Scientist: How does a small protein grip a largely helical surface where acidic and basic side chains lie among aromatic and aliphatic ones? Covering the greasy parts pays, but burying a polar group without a partner costs. Here the target is a HEPN domain-containing protein from Treponema, and the binder is a 94-residue minibinder.

The target sequence is: MKNEIDVKEWVRYADMDFLAANHLNEIQYPKPLEIICYHCQQAAEKMLKALIIAYDGELQKTHDLGLLTDELSEFVTFSENILNSVDALTPYGVKIRYPQELNIEESHVAKAISDMKTVYDFVKNKMEELKLSPPVEELNKENSV

The starting design is: QTVTVDMPGEELVVVIKTIVINGEEITVDILAFKMPDDDDPDERYVNINVLLVQGGQAVAPPFFTEIEIDDDGQIIEVTVEAVNGNEVTITVTV

The predicted pose of the binder on its target:
């Protein structure tokens, strides 16, 4: 593995954005709607980057989740559901300095959280498939629990 | 009017404190985390999110910044102004 930032490190960084989105969404009104959606996009971005590294791919400098899924398309098949979540999250990766242009409402935050979790579940499933395809050395990580 | 966040040895910290400024209670919700730059894993930055809440209402726009950090123990100071003109200074030791 030539360039590990470890898959687990990328997942750990994604988990920070995941926790941030959920923390900010759990505070009392008023919720920081734009910031929550930004963290949802960042969590998904980092999970997709983790998956690219898991397939020994090359990372591209981008916040466009569609470009990340294009890179992954030679390794995995994306369902329409996953691609819809990726497309919905992509606009939120823009710096939040101009959030009013997105007209973000609480329903968009709820959907962004759901879309973030959808990408998380997909990536975790694909990483488990990858562990089953390689030699049995990855089984030791499952036993460390 | 200063809220201190200590992060050395921590990658993510949540601090929620209620302070009194000019006779008014303000709840300060701080989420800070450190991560490497996307392009250069040797470059690191801290993400700082600050919400100021009073009586269940936001009293400032949500504050978000990313600041490059050179060393552990670096001190970062941010100031968030409430709509009534009160200021909260957040000091983050990374």
């Amino acid at each position: 593995m030539k360039n590990e930032i470890d898959v687990k490190e990328w997942v750990r960084y994604a988990d920070m954005d995941f926790l941030a989105a959920n923390h900010l969404n759990e505070i009392q009104y008023p919720k920081p709607l734009e910031i929550i959606c930004y963290h949802c996009q960042q969590a998904a971005e980092k999970m997709l980057k983790a998956l690219i590294i898991a397939y020994d791919g090359e990372l591209q400098k981008t916040h466009d989740l569609g470009l990340l899924t294009d890179e992954l398309s030679e390794f995995v098949t994306f369902s329409e559901n996953i691609l819809n979540s990726v497309d919905a999250l992509t606009p939120y990766g823009v710096k939040i300095r101009y959030p009013q242009e997105l007209n973000i409402e609480e329903s968009h935050v709820a959907k962004a959280i759901s879309d973030m979790k959808t990408v998380y579940d997909f990536v975790k499933n694909k990483m488990e498939e990858l562990k089953l395809s390689p030699p049995v050395e990855e089984l030791n990580k499952e036993n460390s629990v | 009017q200063t809220v201190t966040v200590d992060m050395p040895g921590e990658e993510l910290v949540v601090v929620i404190k209620t302070i009194v400024i000019n006779g008014e209670e303000i709840t300060v919700d701080i989420l800070a985390f450190k991560m490497p730059d996307d392009d250069d894993p040797d470059e690191r930055y801290v993400n700082i999110n600050v919400l100021l809440v009073q009586g269940g209402q936001a009293v400032a726009p949500p504050f978000f910044t990313e600041i490059e950090i050179d060393d552990d123990g670096q001190i970062i100071e941010v100031t968030v102004e409430a709509v009534n003109g009160n200021e909260v200074t957040i000091t983050v030791t990374v």

Colleague: Every structure and effect here comes from comparing computed models, not from measurement. Each candidate is judged against the working design, the best one so far.

Scientist: What does P36G/D38S do?

Colleague: It is predicted to be tolerated, with no gain, so the start remains the working design. Binder P36, in strand 3, rests on target Y13, which glycine only grazes. In the following loop, D38 forms a salt bridge with target K49 but sits near the like-charged E45. Serine hydrogen-bonds to E45 and keeps a backbone bond to K49. Binder M35 loses its contacts, so gains and losses may cancel.

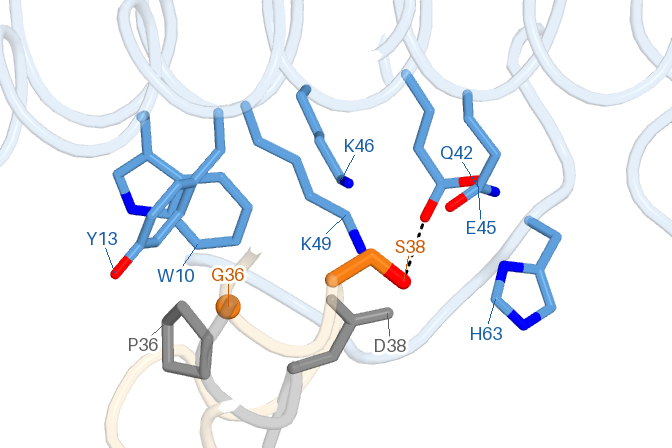
D38S and P36G near target Y13, E45 and K49, with old side chains gray, new ones orange and target residues blue. Only one of the repeated predictions is pictured each time, with dashes for its possible hydrogen bonds; some don't hold up in repeat predictions, and the text doesn't count them.

Scientist: And E11P/P62L?

Colleague: The modelled interface deteriorates. Both sit in binder loops: E11 pairs with target R12 and lies against M16, while P62 meets target P32. Proline cannot supply that salt bridge, which may matter, but the candidate has no reliable placement in which to check.

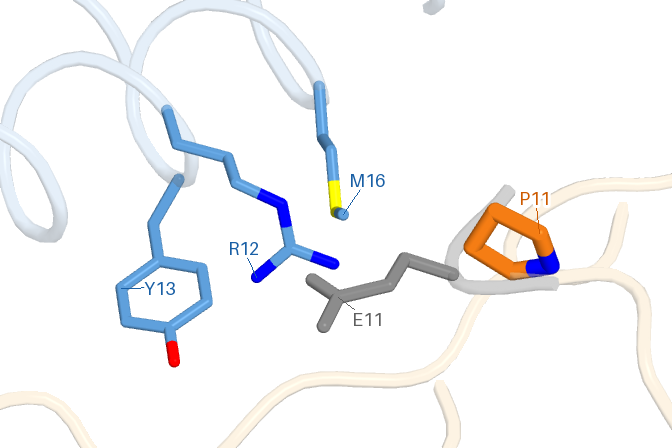
E11P beside target R12, Y13 and M16.

Scientist: How does L12K/F33Y fare?

Colleague: It is expected to hurt badly, and its binding position becomes uncertain. Binder L12, in strand 2, covers target M16 and L19, and F33, in strand 3, covers M16 and H39. Adding a charge and a hydroxyl around the same methionine could be costly, though their shares cannot be separated.

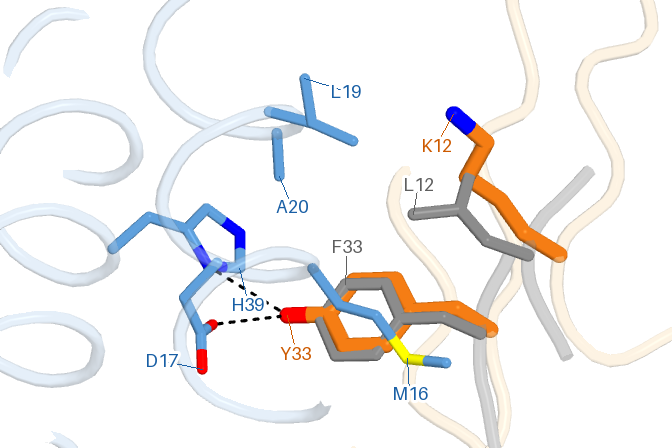
F33Y and L12K with target M16, L19, A20 and H39.

Scientist: What about P41I/F63Y?

Colleague: The modelled interface holds level. Binder loop residue P41 only brushes target I5, whereas isoleucine reaches W10 and Y13. Position 63, in strand 5, stays at the fringe of target I35. The new aromatic contacts may be offset by binder M35 leaving target M16 and binder D38 losing its salt bridge.

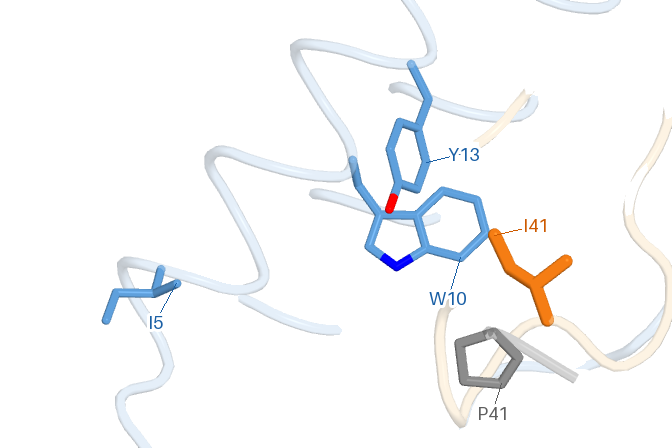
P41I near target I5, W10 and Y13.

Scientist: Does D39E/N47T change anything?

Colleague: It performs about equally in silico. Binder D39 lies against target K61, and the longer glutamate adds a salt bridge to it. T47, in strand 4, skims target H39, where asparagine has no stable contact. A loop salt bridge may earn little because water competes for both charges.

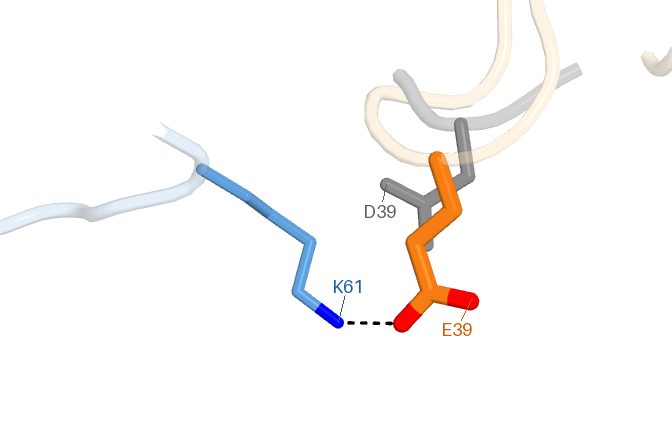
D39E beside target K61.

Scientist: What comes of D38F/A58P?

Colleague: The pair is predicted to be neutral. Phenylalanine gives up the salt bridge to target K49 and instead meets I5, W10, Y13 and K46. In another binder loop, proline keeps alanine's contact with target P30 and adds Y29. The contacts alone don't explain why this wider coverage brings no benefit.

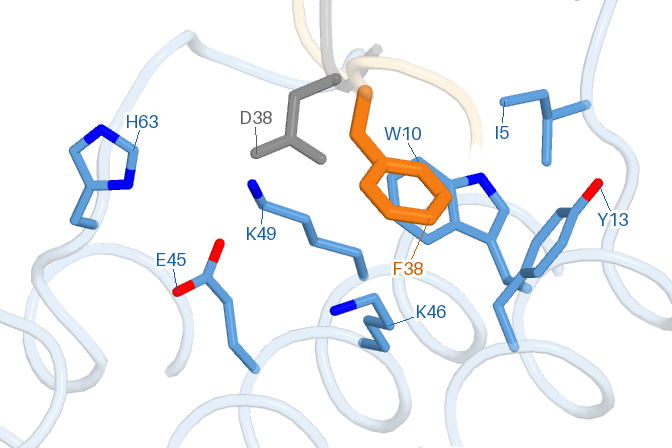
D38F among target I5, W10, Y13 and K46.

Scientist: And Q57M/P62Y?

Colleague: That is expected neither to help nor to hurt. Binder loop position 57 hardly reaches target Y29 with either side chain. Tyrosine at 62 extends proline's contact with target P32 to L24 and I35, so there seems to be room for a large ring, without an evident reward.

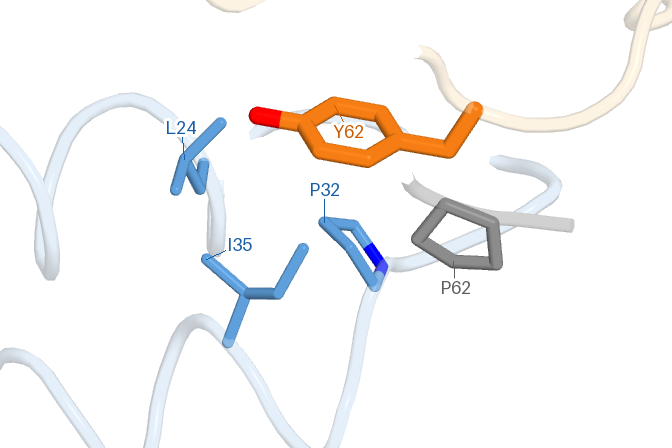
P62Y with target L24, P32 and I35.

Scientist: How does L31V/P36V compare?

Colleague: It is predicted to be tolerated, but no better. Both lie in binder strand 3. V31 keeps leucine's contact with target A20 and adds H23, while V36 keeps Y13 and adds I5. Branching at the beta carbon generally suits strands. Binder D29 and L51 also pick up target Y29, but M35 again loses its contacts.

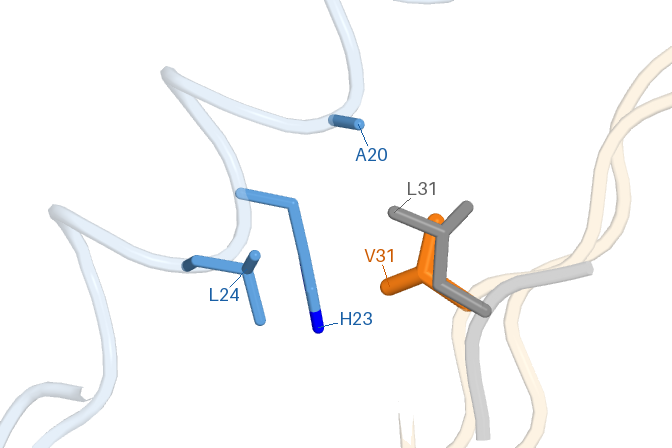
L31V near target A20, H23 and L24.

Scientist: What happens with F33Y/L51D?

Colleague: It underperforms in silico, with no dependable binding geometry. Binder L51, in strand 4, normally nestles against target L24, I27 and P32, where a carboxylate would shed water without gaining a partner. Yet F33Y, at target M16 and H39, now appears in two losing candidates, so either replacement could be responsible.

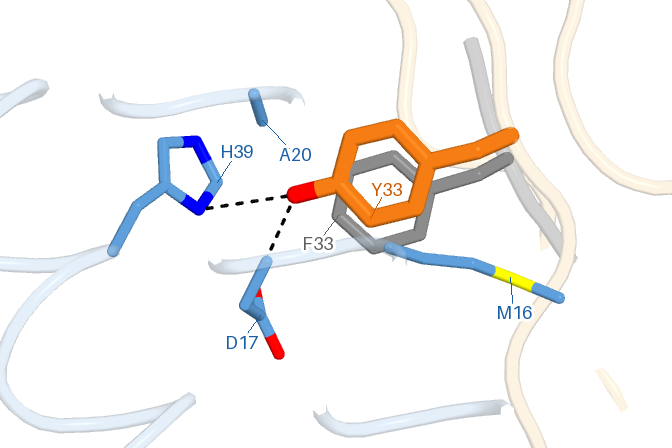
F33Y with target M16, D17, A20 and H39.

Scientist: And K34N/Q57Y?

Colleague: The modelled interface is essentially unchanged. Binder K34, in strand 3, has only a faint contact with target M16, and asparagine has no lasting one. Tyrosine at 57 settles against target Y29, which glutamine merely grazes. Binder E11 gains target Y13, while L51 loses P32. Both replaced positions look peripheral.

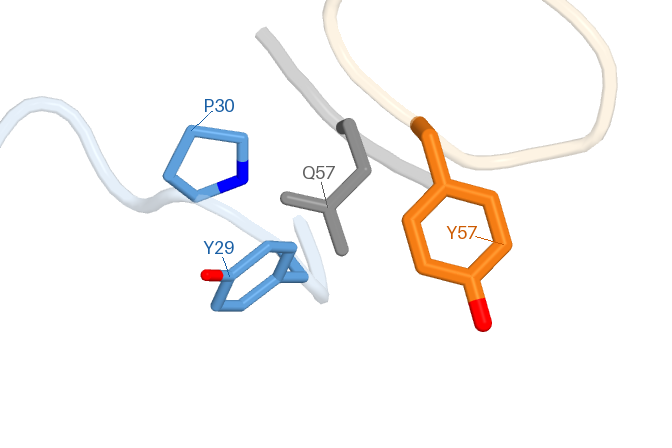
Q57Y beside target Y29 and P30.

Scientist: What is the effect of F33A/N49R?

Colleague: It is predicted to be severely damaging, and the binder cannot be placed with confidence. Both original residues meet target H39: F33 through its ring, and N49, in strand 4, through a hydrogen bond. Alanine removes the ring, while arginine is probably too long to reproduce that bond.

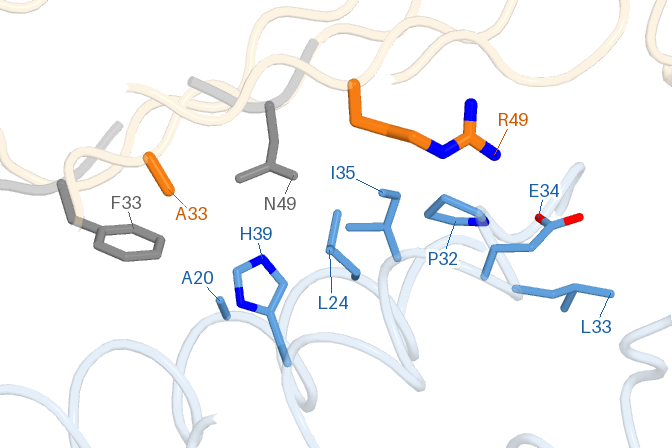
N49R and F33A near target A20, L24, I35 and H39.

Scientist: And D29E/N49R?

Colleague: The modelled interface deteriorates sharply, again without a trustworthy arrangement. Binder D29, in strand 3, hydrogen-bonds to target H23, so this pair lengthens the partners of both H23 and H39. The large loss with F33 intact casts suspicion on N49R, although D29E could contribute.

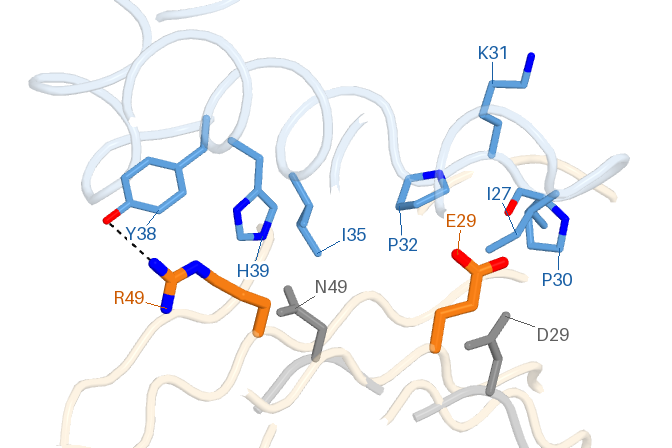
N49R and D29E near target I27, P32, I35 and H39.

Scientist: Where does E11F/F64N land?

Colleague: It is expected to hurt. Binder F64, in strand 5, lies against target I35, Y38 and I96, a hydrophobic patch that a small amide would cover poorly. E11F also removes the charge that pairs with target R12. Both explanations are inferences, since the candidate's position is unresolved.

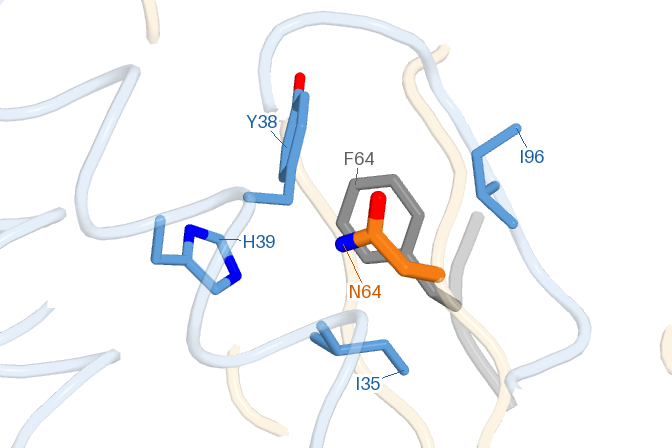
F64N with target I35, Y38, H39 and I96.

Scientist: What about F33K/Q57M?

Colleague: It matches the working design in silico. Lysine at 33 loses target H39 but keeps M16 and forms a salt bridge with D17, despite the like charge of K46 nearby. Its hydrocarbon stem and charged tip may together compensate for the ring. M57 just brushes target P30. So an aromatic residue at 33 appears not to be essential.

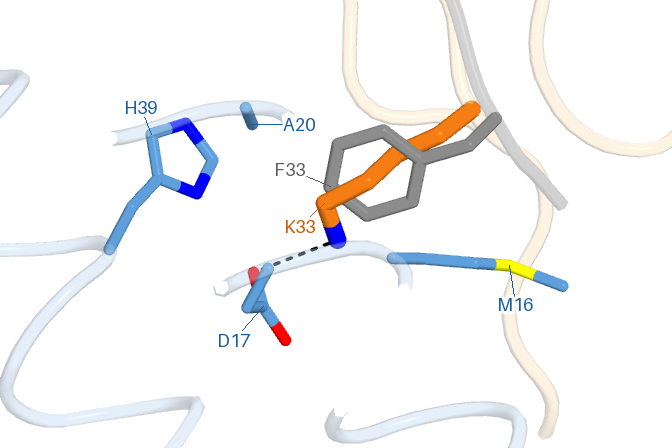
F33K near target M16, D17, A20 and H39.

Scientist: How does N49P/E66Q do?

Colleague: It underperforms heavily in silico, and no clear binding mode emerges. Binder E66, in strand 5, scarcely meets target Y38, so N49P is the likelier cause. Proline cannot make asparagine's hydrogen bond to target H39, and it lacks the backbone NH that strands use for pairing.

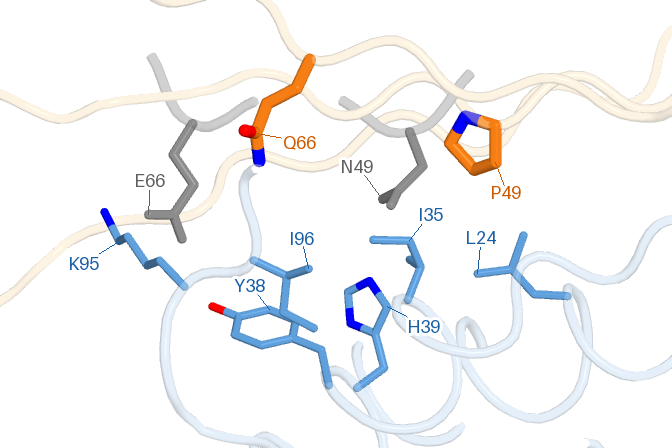
N49P and E66Q near target I35, Y38 and H39.

Scientist: And D29L/L51I?

Colleague: That pair is predicted to be damaging, and its placement is doubtful. Leucine at 29 cannot hydrogen-bond to target H23. Isoleucine at 51 stays hydrophobic, but its earlier branch may fit differently against target L24, I27 and P32. Either could account for the loss.

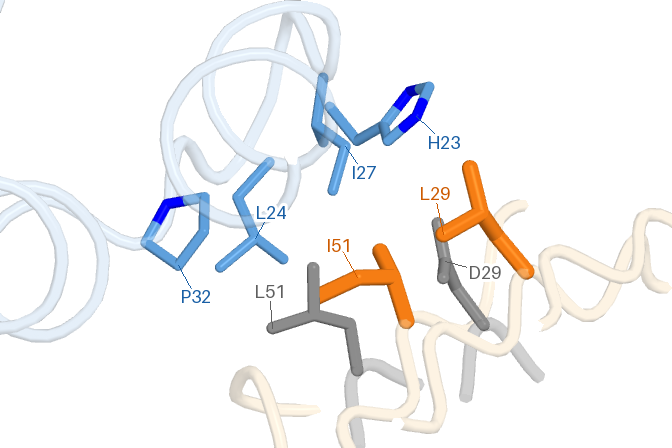
L51I and D29L with target H23, L24, I27 and P32.

Scientist: What does M35T/P36I give?

Colleague: The modelled interface improves greatly, and this becomes the working design. Binder M35 spreads over target Y13, M16 and K46, whereas threonine makes a hydrogen bond to K46. Isoleucine at 36 keeps proline's contact with target Y13 and adds W10. Elsewhere, binder D29 gains target Y29 and L31 gains L24, while E11 loses M16 and L51 loses I27.

Two beta-branched residues may steady strand 3 while matching a polar partner and an aromatic patch. Neither earns the credit alone, and the earlier candidate with valine at 36 shows that branching there is no guarantee.

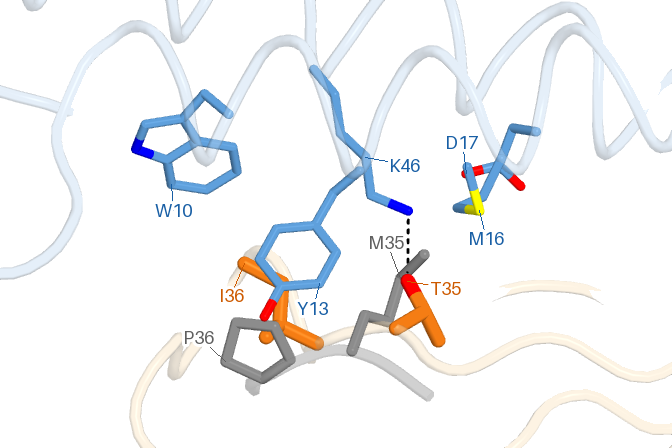
M35T and P36I near target W10, Y13, M16 and K46.

Scientist: With those in place, what about D38T/A58F?

Colleague: It is predicted to be advantageous and is carried forward. Threonine gives up the salt bridge to target K49, but keeps the backbone bond to it and the contact with W10. It also meets K46 and turns the repulsion with E45 into a hydrogen bond. Phenylalanine at 58 lies along target P30, K31 and P32, where alanine hardly reaches P30, although binder L51 loses target Y29.

Relieving repulsion and covering the proline-rich loop are both plausible causes. Serine at 38 also bonds to E45 without a net gain, albeit in a different background, so that bond may not suffice.

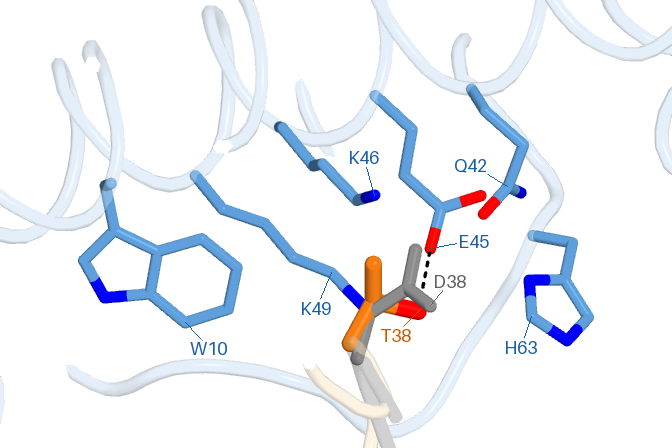
D38T among target W10, E45, K46 and K49.

Scientist: Which design is best overall?

Colleague: The one carrying M35T/P36I/D38T/A58F. It far outperforms the start in silico, with a confidently modelled interface, though real binding remains unknown.

Its sequence is: QTVTVDMPGEELVVVIKTIVINGEEITVDILAFKTIDTDDPDERYVNINVLLVQGGQFVAPPFFTEIEIDDDGQIIEVTVEAVNGNEVTITVTV

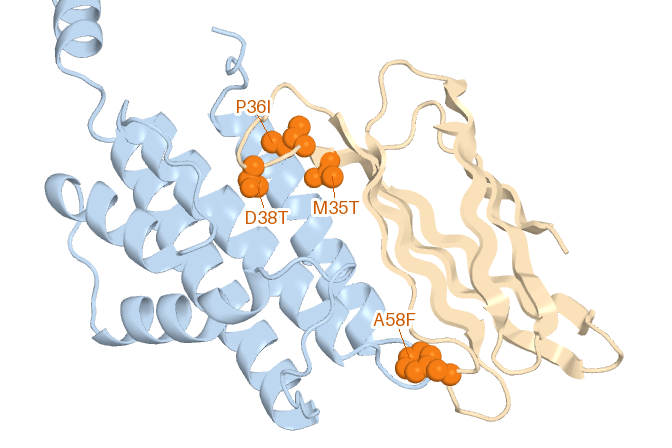
The final complex, with the target pale blue, the binder pale orange and side chains that differ from the start as orange spheres.

Scientist: So what does this target want from a binder?

Colleague: The predictions favor hydrophobic coverage interspersed with short polar partners. Binder L12, L31 and F33 cover the target helix from M16 to L24, L51 meets P32, and F64 covers I35, Y38 and I96. Binder N49 and D29 hydrogen-bond to target H39 and H23, and E11 pairs with R12.

The favored additions come in pairs. One is threonine at 35 for target K46, with isoleucine at 36 for W10 and Y13. The other is threonine at 38, uncharged between target E45 and K49, with an aromatic ring at 58 for the P30 to P32 loop.

The predictions argue most strongly against arginine or proline at 49. They also discourage changing 11, 29 or 51, putting a charge at 12 or a small polar residue at 64, and using tyrosine or alanine at 33, where lysine is tolerated. Each warning comes from paired replacements, so individual blame stays uncertain. Extra contacts from 41, 57 or 62 bring no predicted benefit in these candidates, so a side chain's fit to its neighbors seems to count for more than added coverage alone.